The target is a bacterial protein annotated as a putative restriction endonuclease domain-containing protein.

Target sequence: MSTGTVVPLSEYLATSYRPDCEYLDGRILERNVGEWDHSRLQMLMSRYLSNREKQWGILVVVEQRVQVKATRFRVPDISVLTGPPPAGPIIVDPPFLCIDILSPSDRMKEMQDRIDDYLDFGVQYVWLLHPRTRRAFVYTRDAVQEVKDGILGTADPAICVPLSELE

Starting minibinder: GMSPDDREAFEEEVAELVDLYRHIKETEAELAALGPDNDSPYAQMLRRHYRRHRASFESNAEANGVTEAEIAALQ

A model of the two together, with the target as the first chain:
């Protein structure tokens, strides 16, 4: 839920939100209250990926702020980095992969805007997961594919997450 | 027969599809104004947004058993 009030960037950066909020060109966007299906899927995905950090040469973080533009800050559910840890407290280089898990209150157009922000920033892969239906989508710069074989994947590194491992 | 809760959920999804469709048509109009030979970074970005938004719309319309024509008629 956004506050509807225009907030200067300096105020946003100086404010400690609980939980962290997104900032979209002066607008504070509050994040959804945690729900079981969302929290469980986020934990299982994060565990699967983090157990394989060395194997794939990745770093896995949850709920970490990403500055996608000078005045736009997003908070992906999970971010996967292939480079070194960020120098500061906010990610300012595009993650390799961003993963968002759908909540019942998510607006369809707003979810597309989030994915556009990631991909325009330079994120190579975005995964969108629907916890109740177990449908999953892979977004890249040029395409959207619904997962039909039960496997979420990337190339270079070749990440592979069978949806059956997230049950 | 659809329950009242199921009807409400369906109507909310349709409203979301109408909003997304309107946004897609706005992008389509902007791309037409820019012209098919416009290769600016901005035009290229809009074409990528358009393609992804179209794909998302089509997938979600199909999942709800509605056609694009039915959604377009609701604007």
């Amino acid at each position: 839920m956004s506050t509807g009030t225009v907030v200067p960037l300096s105020e946003y950066l100086a404010t400690s939100y609980r939980p962290d909020c997104e900032y979209l060109d002066g607008r504070i966007l509050e994040r959804n209250v945690g729900e079981w299906d969302h929290s469980r899927l986020q934990m299982l995905m994060s565990r699967y990926l983090s157990n394989r950090e060395k194997q794939w040469g990745i770093l896995v973080v949850v709920e970490q702020r990403v500055q996608v533009k000078a005045t736009r800050f997003r908070v992906p559910d999970i971010s996967v980095l292939t480079g070194p840890p960020p120098a500061g407290p906010i990610i300012v280089d595009p993650p390799f992969l961003c993963i968002d898990i759908l909540s019942p209150s998510d607006r369809m157009k707003e979810m597309q805007d989030r994915i556009d922000d990631y991909l325009d920033f330079g994120v190579q892969y975005v995964w969108l997961l629907h916890p109740r239906t177990r449908r999953a989508f892979v977004y890249t710069r040029d395409a959207v594919q619904e997962v039909k074989d039960g496997i979420l994947g990337t190339a270079d590194p070749a990440i592979c997450v069978p949806l059956s491992e997230l049950e | 027969g659809m329950s009242p809760d199921d009807r409400e959920a369906f109507e909310e999804e349709v409203a979301e599809l109408v909003d997304l469709y309107r946004h897609i048509k706005e992008t389509e109009a902007e791309l037409a104004a820019l012209g098919p030979d416009n290769d600016s970074p901005y035009a290229q970005m809009l074409r990528r947004h358009y393609r992804r938004h179209r794909a998302s719309f089509e997938s979600n319309a199909e999942a709800n058993g509605v056609t694009e024509a039915e959604i377009a008629a609701l604007q």

Every structure and binding outcome here is a prediction, and none has been measured.

## Mutant 1: E16→D, R52→W, A55→L

In the starting binder, E16 forms a salt bridge with target R107 and a hydrogen bond to the backbone of M108. Binder R52 pairs with target D116, and A55 touches target V144. This variant is predicted to bind more tightly than the start and becomes the baseline.

D16 keeps the salt bridge but loses the hydrogen bond. W52 lies against target D116, L119, D120 and R141, while L55 covers target A143 and V144. The added nonpolar surface may outweigh the lost polar contacts, though no single mutation can take the credit.

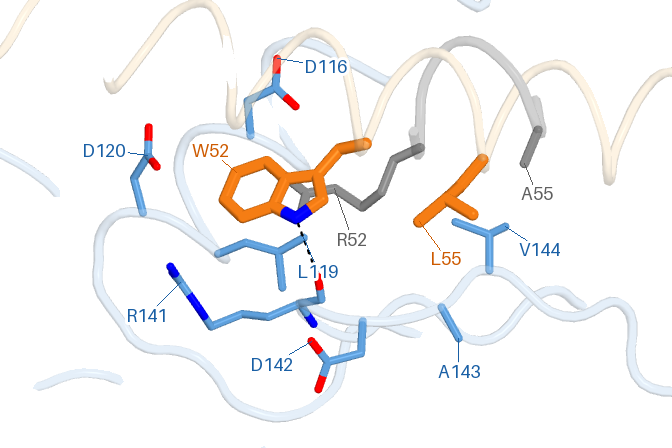
R52→W and A55→L beside target D116, L119 and V144, with old side chains in gray, new ones in orange and target residues in blue. Only one of the repeated predictions is pictured each time, with dashes for its possible hydrogen bonds; the description keeps to bonds found in a majority of the models.

## Mutant 2: E8→Q, D16→Q, H53→Y

Binder E8 has no lasting contact, D16 pairs with target R107, and H53 touches target Q112 while hydrogen bonding to D116. For these mutations, the model expects binding to fall sharply.

No reliable binding position emerges. Plausibly, glutamine weakens the attraction to R107 and tyrosine is too long for the histidine's place.

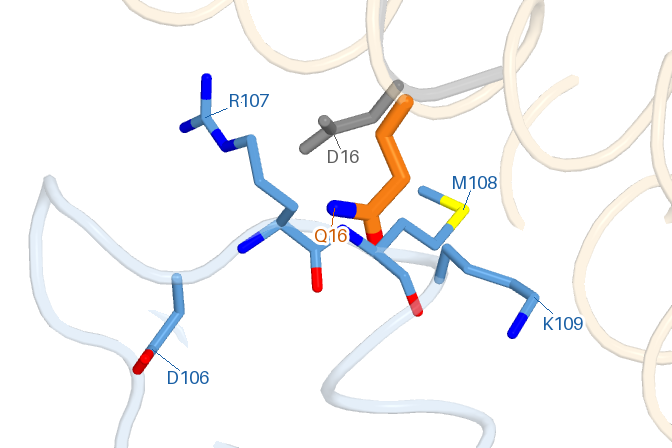
D16→Q overlaid on the baseline pose, near target R107, M108 and K109.

## Mutant 3: R51→S, H53→N, L55→W

Binder R51 holds target D142 and the backbone of R141, H53 bonds to target D116, and L55 rests on target A143 and V144. According to the prediction, this set makes the binder much worse at holding the target.

The binder cannot be placed with confidence. Serine lacks arginine's charge and reach, but either of the other mutations could also be responsible.

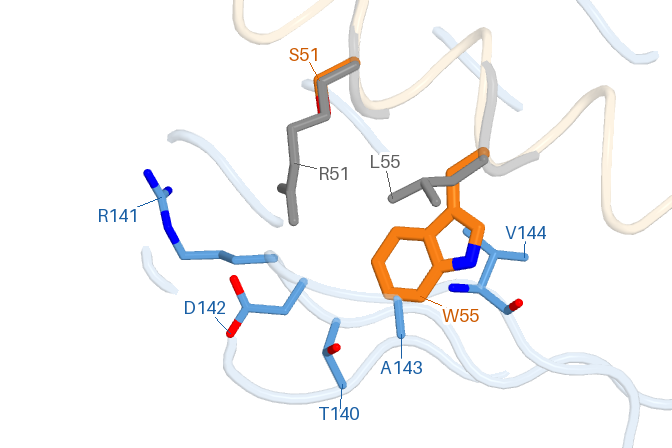
L55→W and R51→S overlaid on the baseline pose, along target T140 to V144.

## Mutant 4: E13→K, H53→M, A63→V

Binder E13 grazes target M108 and H130, H53 sits by target Q112 and D116, and A63 touches target F137 while its backbone bonds to R135. This variant is predicted to bind far less tightly than the baseline.

The complex is too uncertain to show new contacts. Methionine cannot donate histidine's hydrogen bond, and a branched valine might crowd F137.

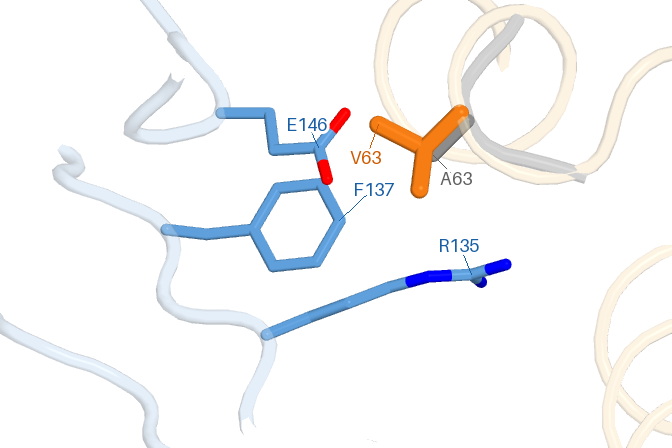
A63→V overlaid on the baseline pose, near target R135, F137 and E146.

## Mutant 5: H49→R, L55→F, S59→Y

Binder H49 touches target D116 and hydrogen bonds to D120, while L55 and S59 both meet target V144. The model expects a large drop in binding.

R49 forms a salt bridge with D120 but also approaches the target's positive K69. Both new rings reach target F137. The binder shifts, and its L20 and H23 lose touch with target M108 and K109, so gains on the second helix may come at the first helix's expense.

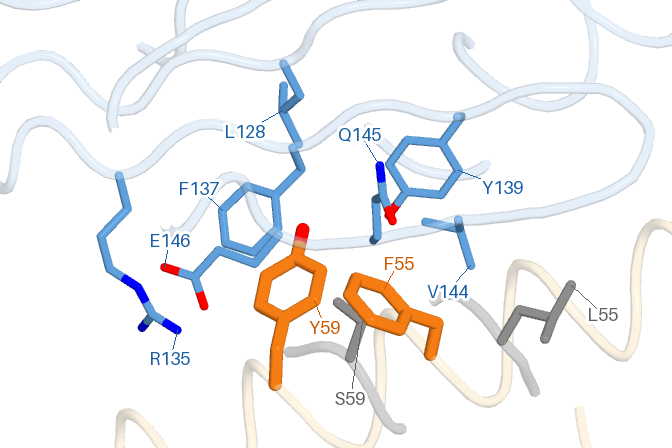
L55→F and S59→Y beside target F137, V144 and E146.

## Mutant 6: E8→Y, D16→N, S56→L

Binder E8 has no regular partner, D16 pairs with target R107, and S56 hydrogen bonds to target Q112 and Y139. In the prediction, these mutations leave the binder with a much poorer hold.

No dependable pose results. Asparagine removes the charge facing R107 and leucine removes a bonding hydroxyl, either of which could matter.

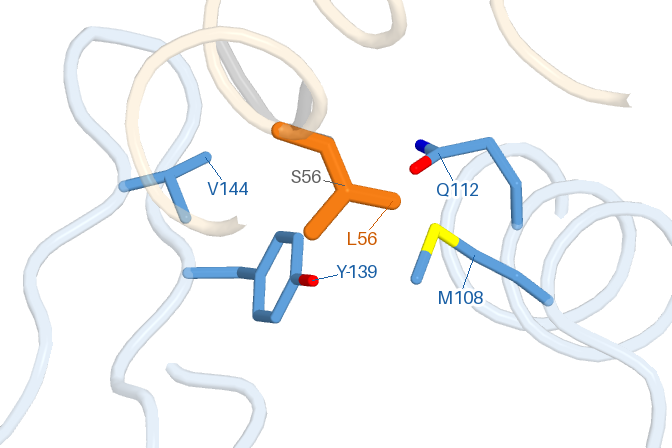
S56→L overlaid on the baseline pose, among target M108, Q112, Y139 and V144.

## Mutant 7: E8→M, H53→Q, N64→M

Binder E8 makes no consistent contact, whereas H53 and N64 hydrogen bond to target D116 and R135, respectively. This variant's predicted binding is far weaker than the baseline's.

Its placement is unresolved. Methionine cannot replace N64's polar amide, and glutamine, though able to hydrogen bond, may not reproduce histidine's geometry.

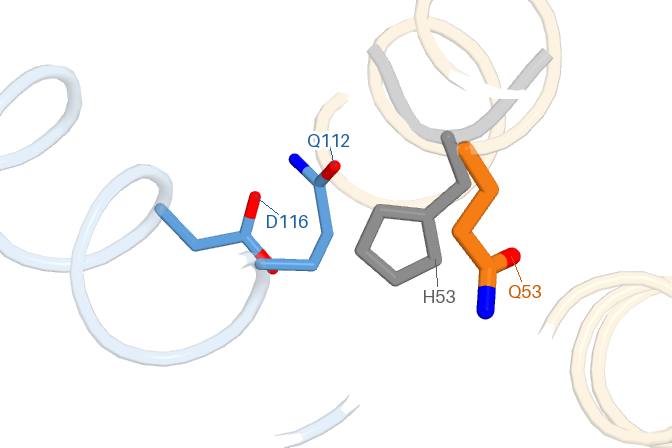
H53→Q overlaid on the baseline pose, beside target Q112 and D116.

## Mutant 8: D16→E, S56→Y

Binder D16 touches target M108 and pairs with R107, and S56 bonds to target Q112 and Y139. For this pair, the model expects binding to fall.

Y56 spreads over target M108, M111, L128, F137, Y139 and V144, but serine's hydrogen bonds are gone, and E16 makes no salt bridge. Binder S59, N60 and A63 also lose contacts, suggesting that in this setting the ring fits only by unseating its neighbors.

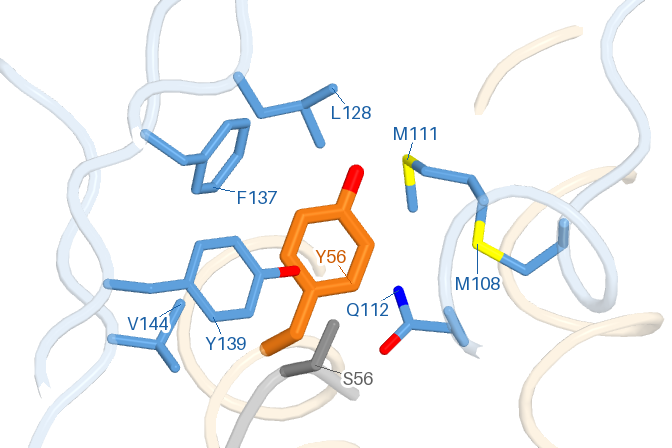
S56→Y among target M108, L128, F137 and Y139.

## Mutant 9: R51→N, H53→Y, A63→W

Binder R51 pairs with target D142, H53 bonds to target D116, and A63 lies against target F137. According to the prediction, the mutations make the binder far worse at holding the target.

There is no trustworthy pose to inspect. A lost charge and two bulkier side chains are all suspects, although every H53 replacement so far shares this outcome.

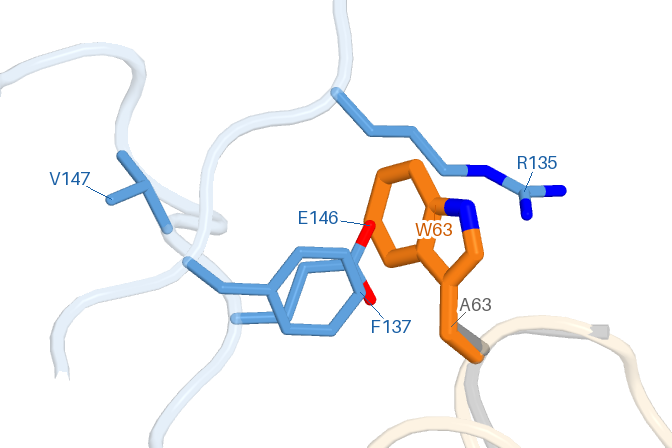
A63→W overlaid on the baseline pose, near target R135, F137 and E146.

## Mutant 10: E13→R, R48→E, S59→N

Binder E13 brushes target M108 and H130, R48 pairs with target D120 close to the positive R141, and S59 touches target V144. This variant is computed to bind much less tightly than the baseline.

The model finds no convincing arrangement. Glutamate at 48 could relieve repulsion from R141 only to meet repulsion from D120, but its effect cannot be separated from the others.

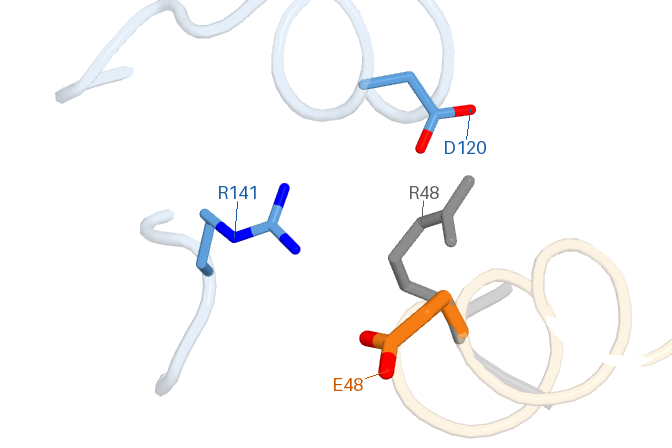
R48→E overlaid on the baseline pose, beside target D120 and R141.

## Mutant 11: S56→F, S59→M

Binder S56 bonds to target Q112 and Y139, and S59 rests on target V144. The model expects binding to fall steeply.

F56 meets target M108, Y139 and V144, and M59 stretches across target F137 and V144 to E146. Serine's hydrogen bonds disappear, as do binder E62's salt bridge to target K148 and binder A63's contact with F137. The new packing apparently does not repay those losses.

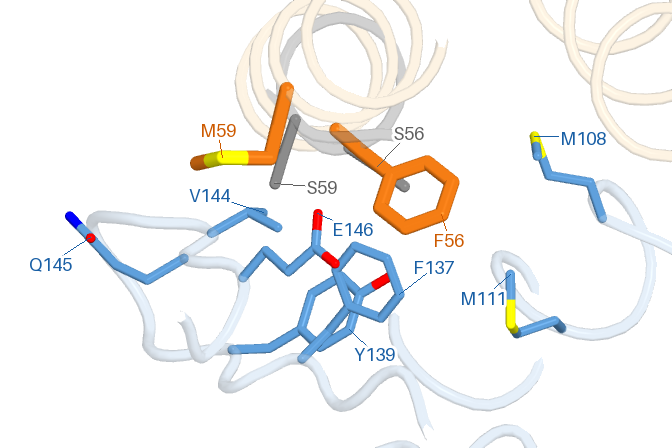
S56→F and S59→M against target M108, F137, Y139 and V144.

## Mutant 12: A9→S, L20→R, L55→Y

Binder A9 only just reaches target R132, L20 leans on target M108, and L55 covers target A143 and V144. The prediction gives this mutant a far weaker hold.

Its position on the target is uncertain. Arginine at 20 would put a charge against nonpolar M108, between the target's positive R107 and K109, and tyrosine may be too bulky at 55.

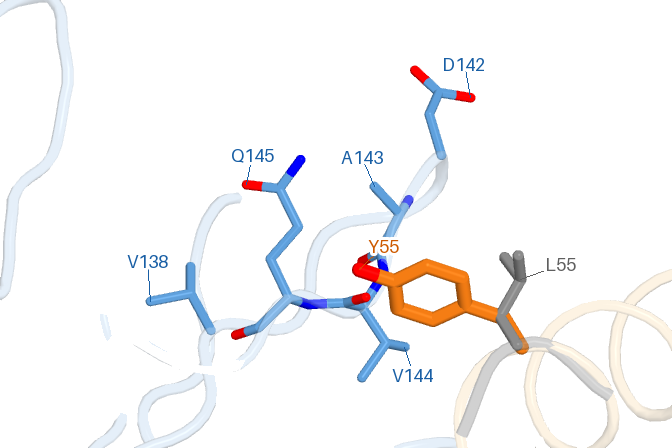
L55→Y overlaid on the baseline pose, near target A143, V144 and Q145.

## Mutant 13: H23→E, W52→Y, L55→I

Binder H23 touches target K109, W52 spans target D116, L119, D120 and R141, and L55 meets target A143 and V144. This variant is predicted to bind far less tightly than the baseline.

E23 gains a salt bridge to K109 but sits near the target's negative D113. Y52 keeps L119 while otherwise changing partners, and I55 loses A143. Binder R51's salt bridge and S56's bond to target Y139 also go, so several losses probably add up.

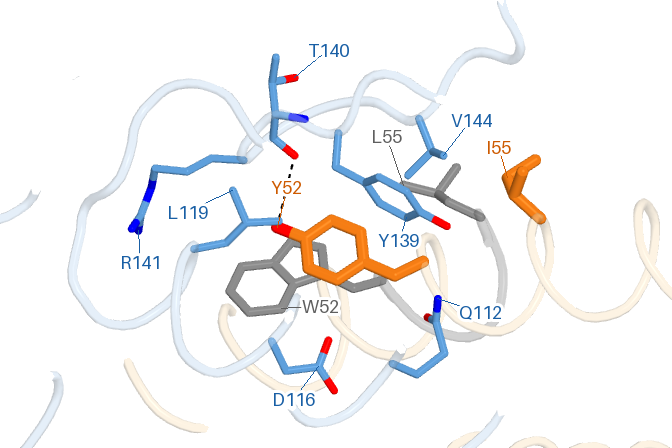
W52→Y and L55→I beside target L119, Y139, T140 and V144.

## Mutant 14: D16→E, W52→R, S56→Y

Binder D16 pairs with target R107, W52 lies over target D116 and L119, and S56 bonds to target Q112 and Y139. The model expects binding to rise, and this mutant becomes the baseline.

The binder shifts. E16 holds both R107 and the target's M108 backbone, and R52 forms a salt bridge with D116. Y56 nestles among target M108, Q112, L128 and F137 and hydrogen bonds to H130.

Mutant 8 differs only in having W52, so arginine is favored over tryptophan alongside E16 and Y56. It probably allows a pose that accommodates the tyrosine.

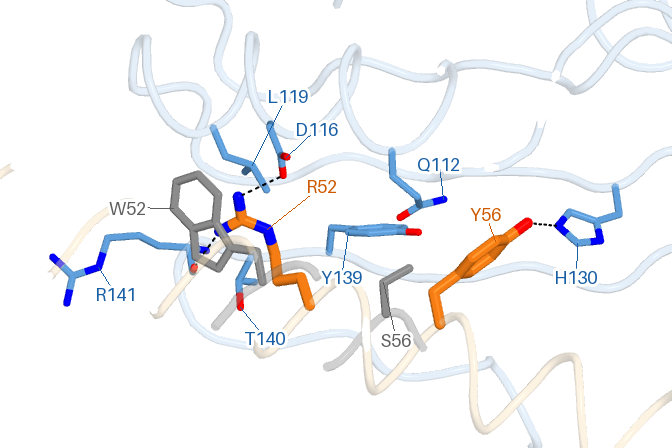
W52→R and S56→Y beside target Q112, D116, L119 and H130.

## Mutant 15: A9→F, S59→M

Binder A9 skims target R132, and S59 now hydrogen bonds to target R135 and E146. According to the prediction, the pair makes the binder better at holding the target, and both mutations are kept.

F9 lies against target R132 and T133, binder D6 gains a salt bridge to R132, and M59 covers target F137, V144 and E146. Broader packing at either site could explain the gain. M59 also appears in mutant 11, so it does not guarantee an improvement.

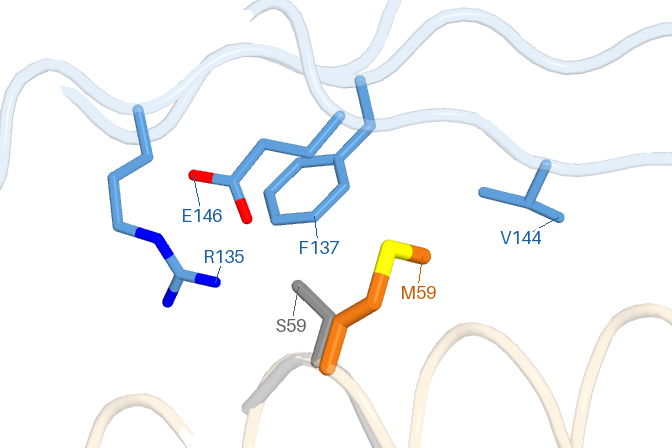
S59→M beside target R135, F137, V144 and E146.

## What this target wants

Mutant 15 is the best design overall and is predicted to bind far better than the start, from which it differs by A9→F, A55→L, S56→Y and S59→M.

Final sequence: GMSPDDREFFEEEVAELVDLYRHIKETEAELAALGPDNDSPYAQMLRRHYRRHRLYFEMNAEANGVTEAEIAALQ

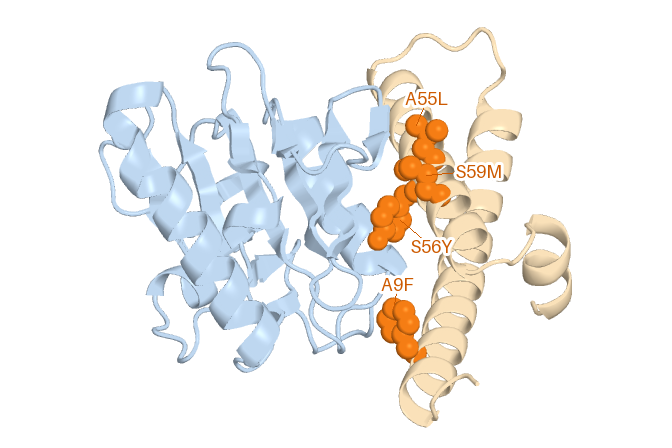
The final complex, with the target in pale blue, the binder in pale orange and side chains that differ from the start as orange spheres.

On the binder's first helix, the predictions favor acidic residues at 16 and 19 facing target R107, and leucines at 17 and 20 against target M108. The best design also sets an aromatic ring at 9 beside target R132.

On the second helix, they favor hydrogen bond donors and positive charge opposite target D116 and D120, supplied by H49, R52 and H53, with R51 pairing with target D142. Further along, L55, Y56 and M59 cover the target's nonpolar patch around L128, F137 and V144, with Y56 favored when R52 accompanies it.

The predictions argue against large rings at both 52 and 56, and against new salt bridges that bring a like charge close by. Replacing H53, removing the charge at 16 and placing an aromatic residue at 55 also look unfavorable, though each appears only together with other mutations.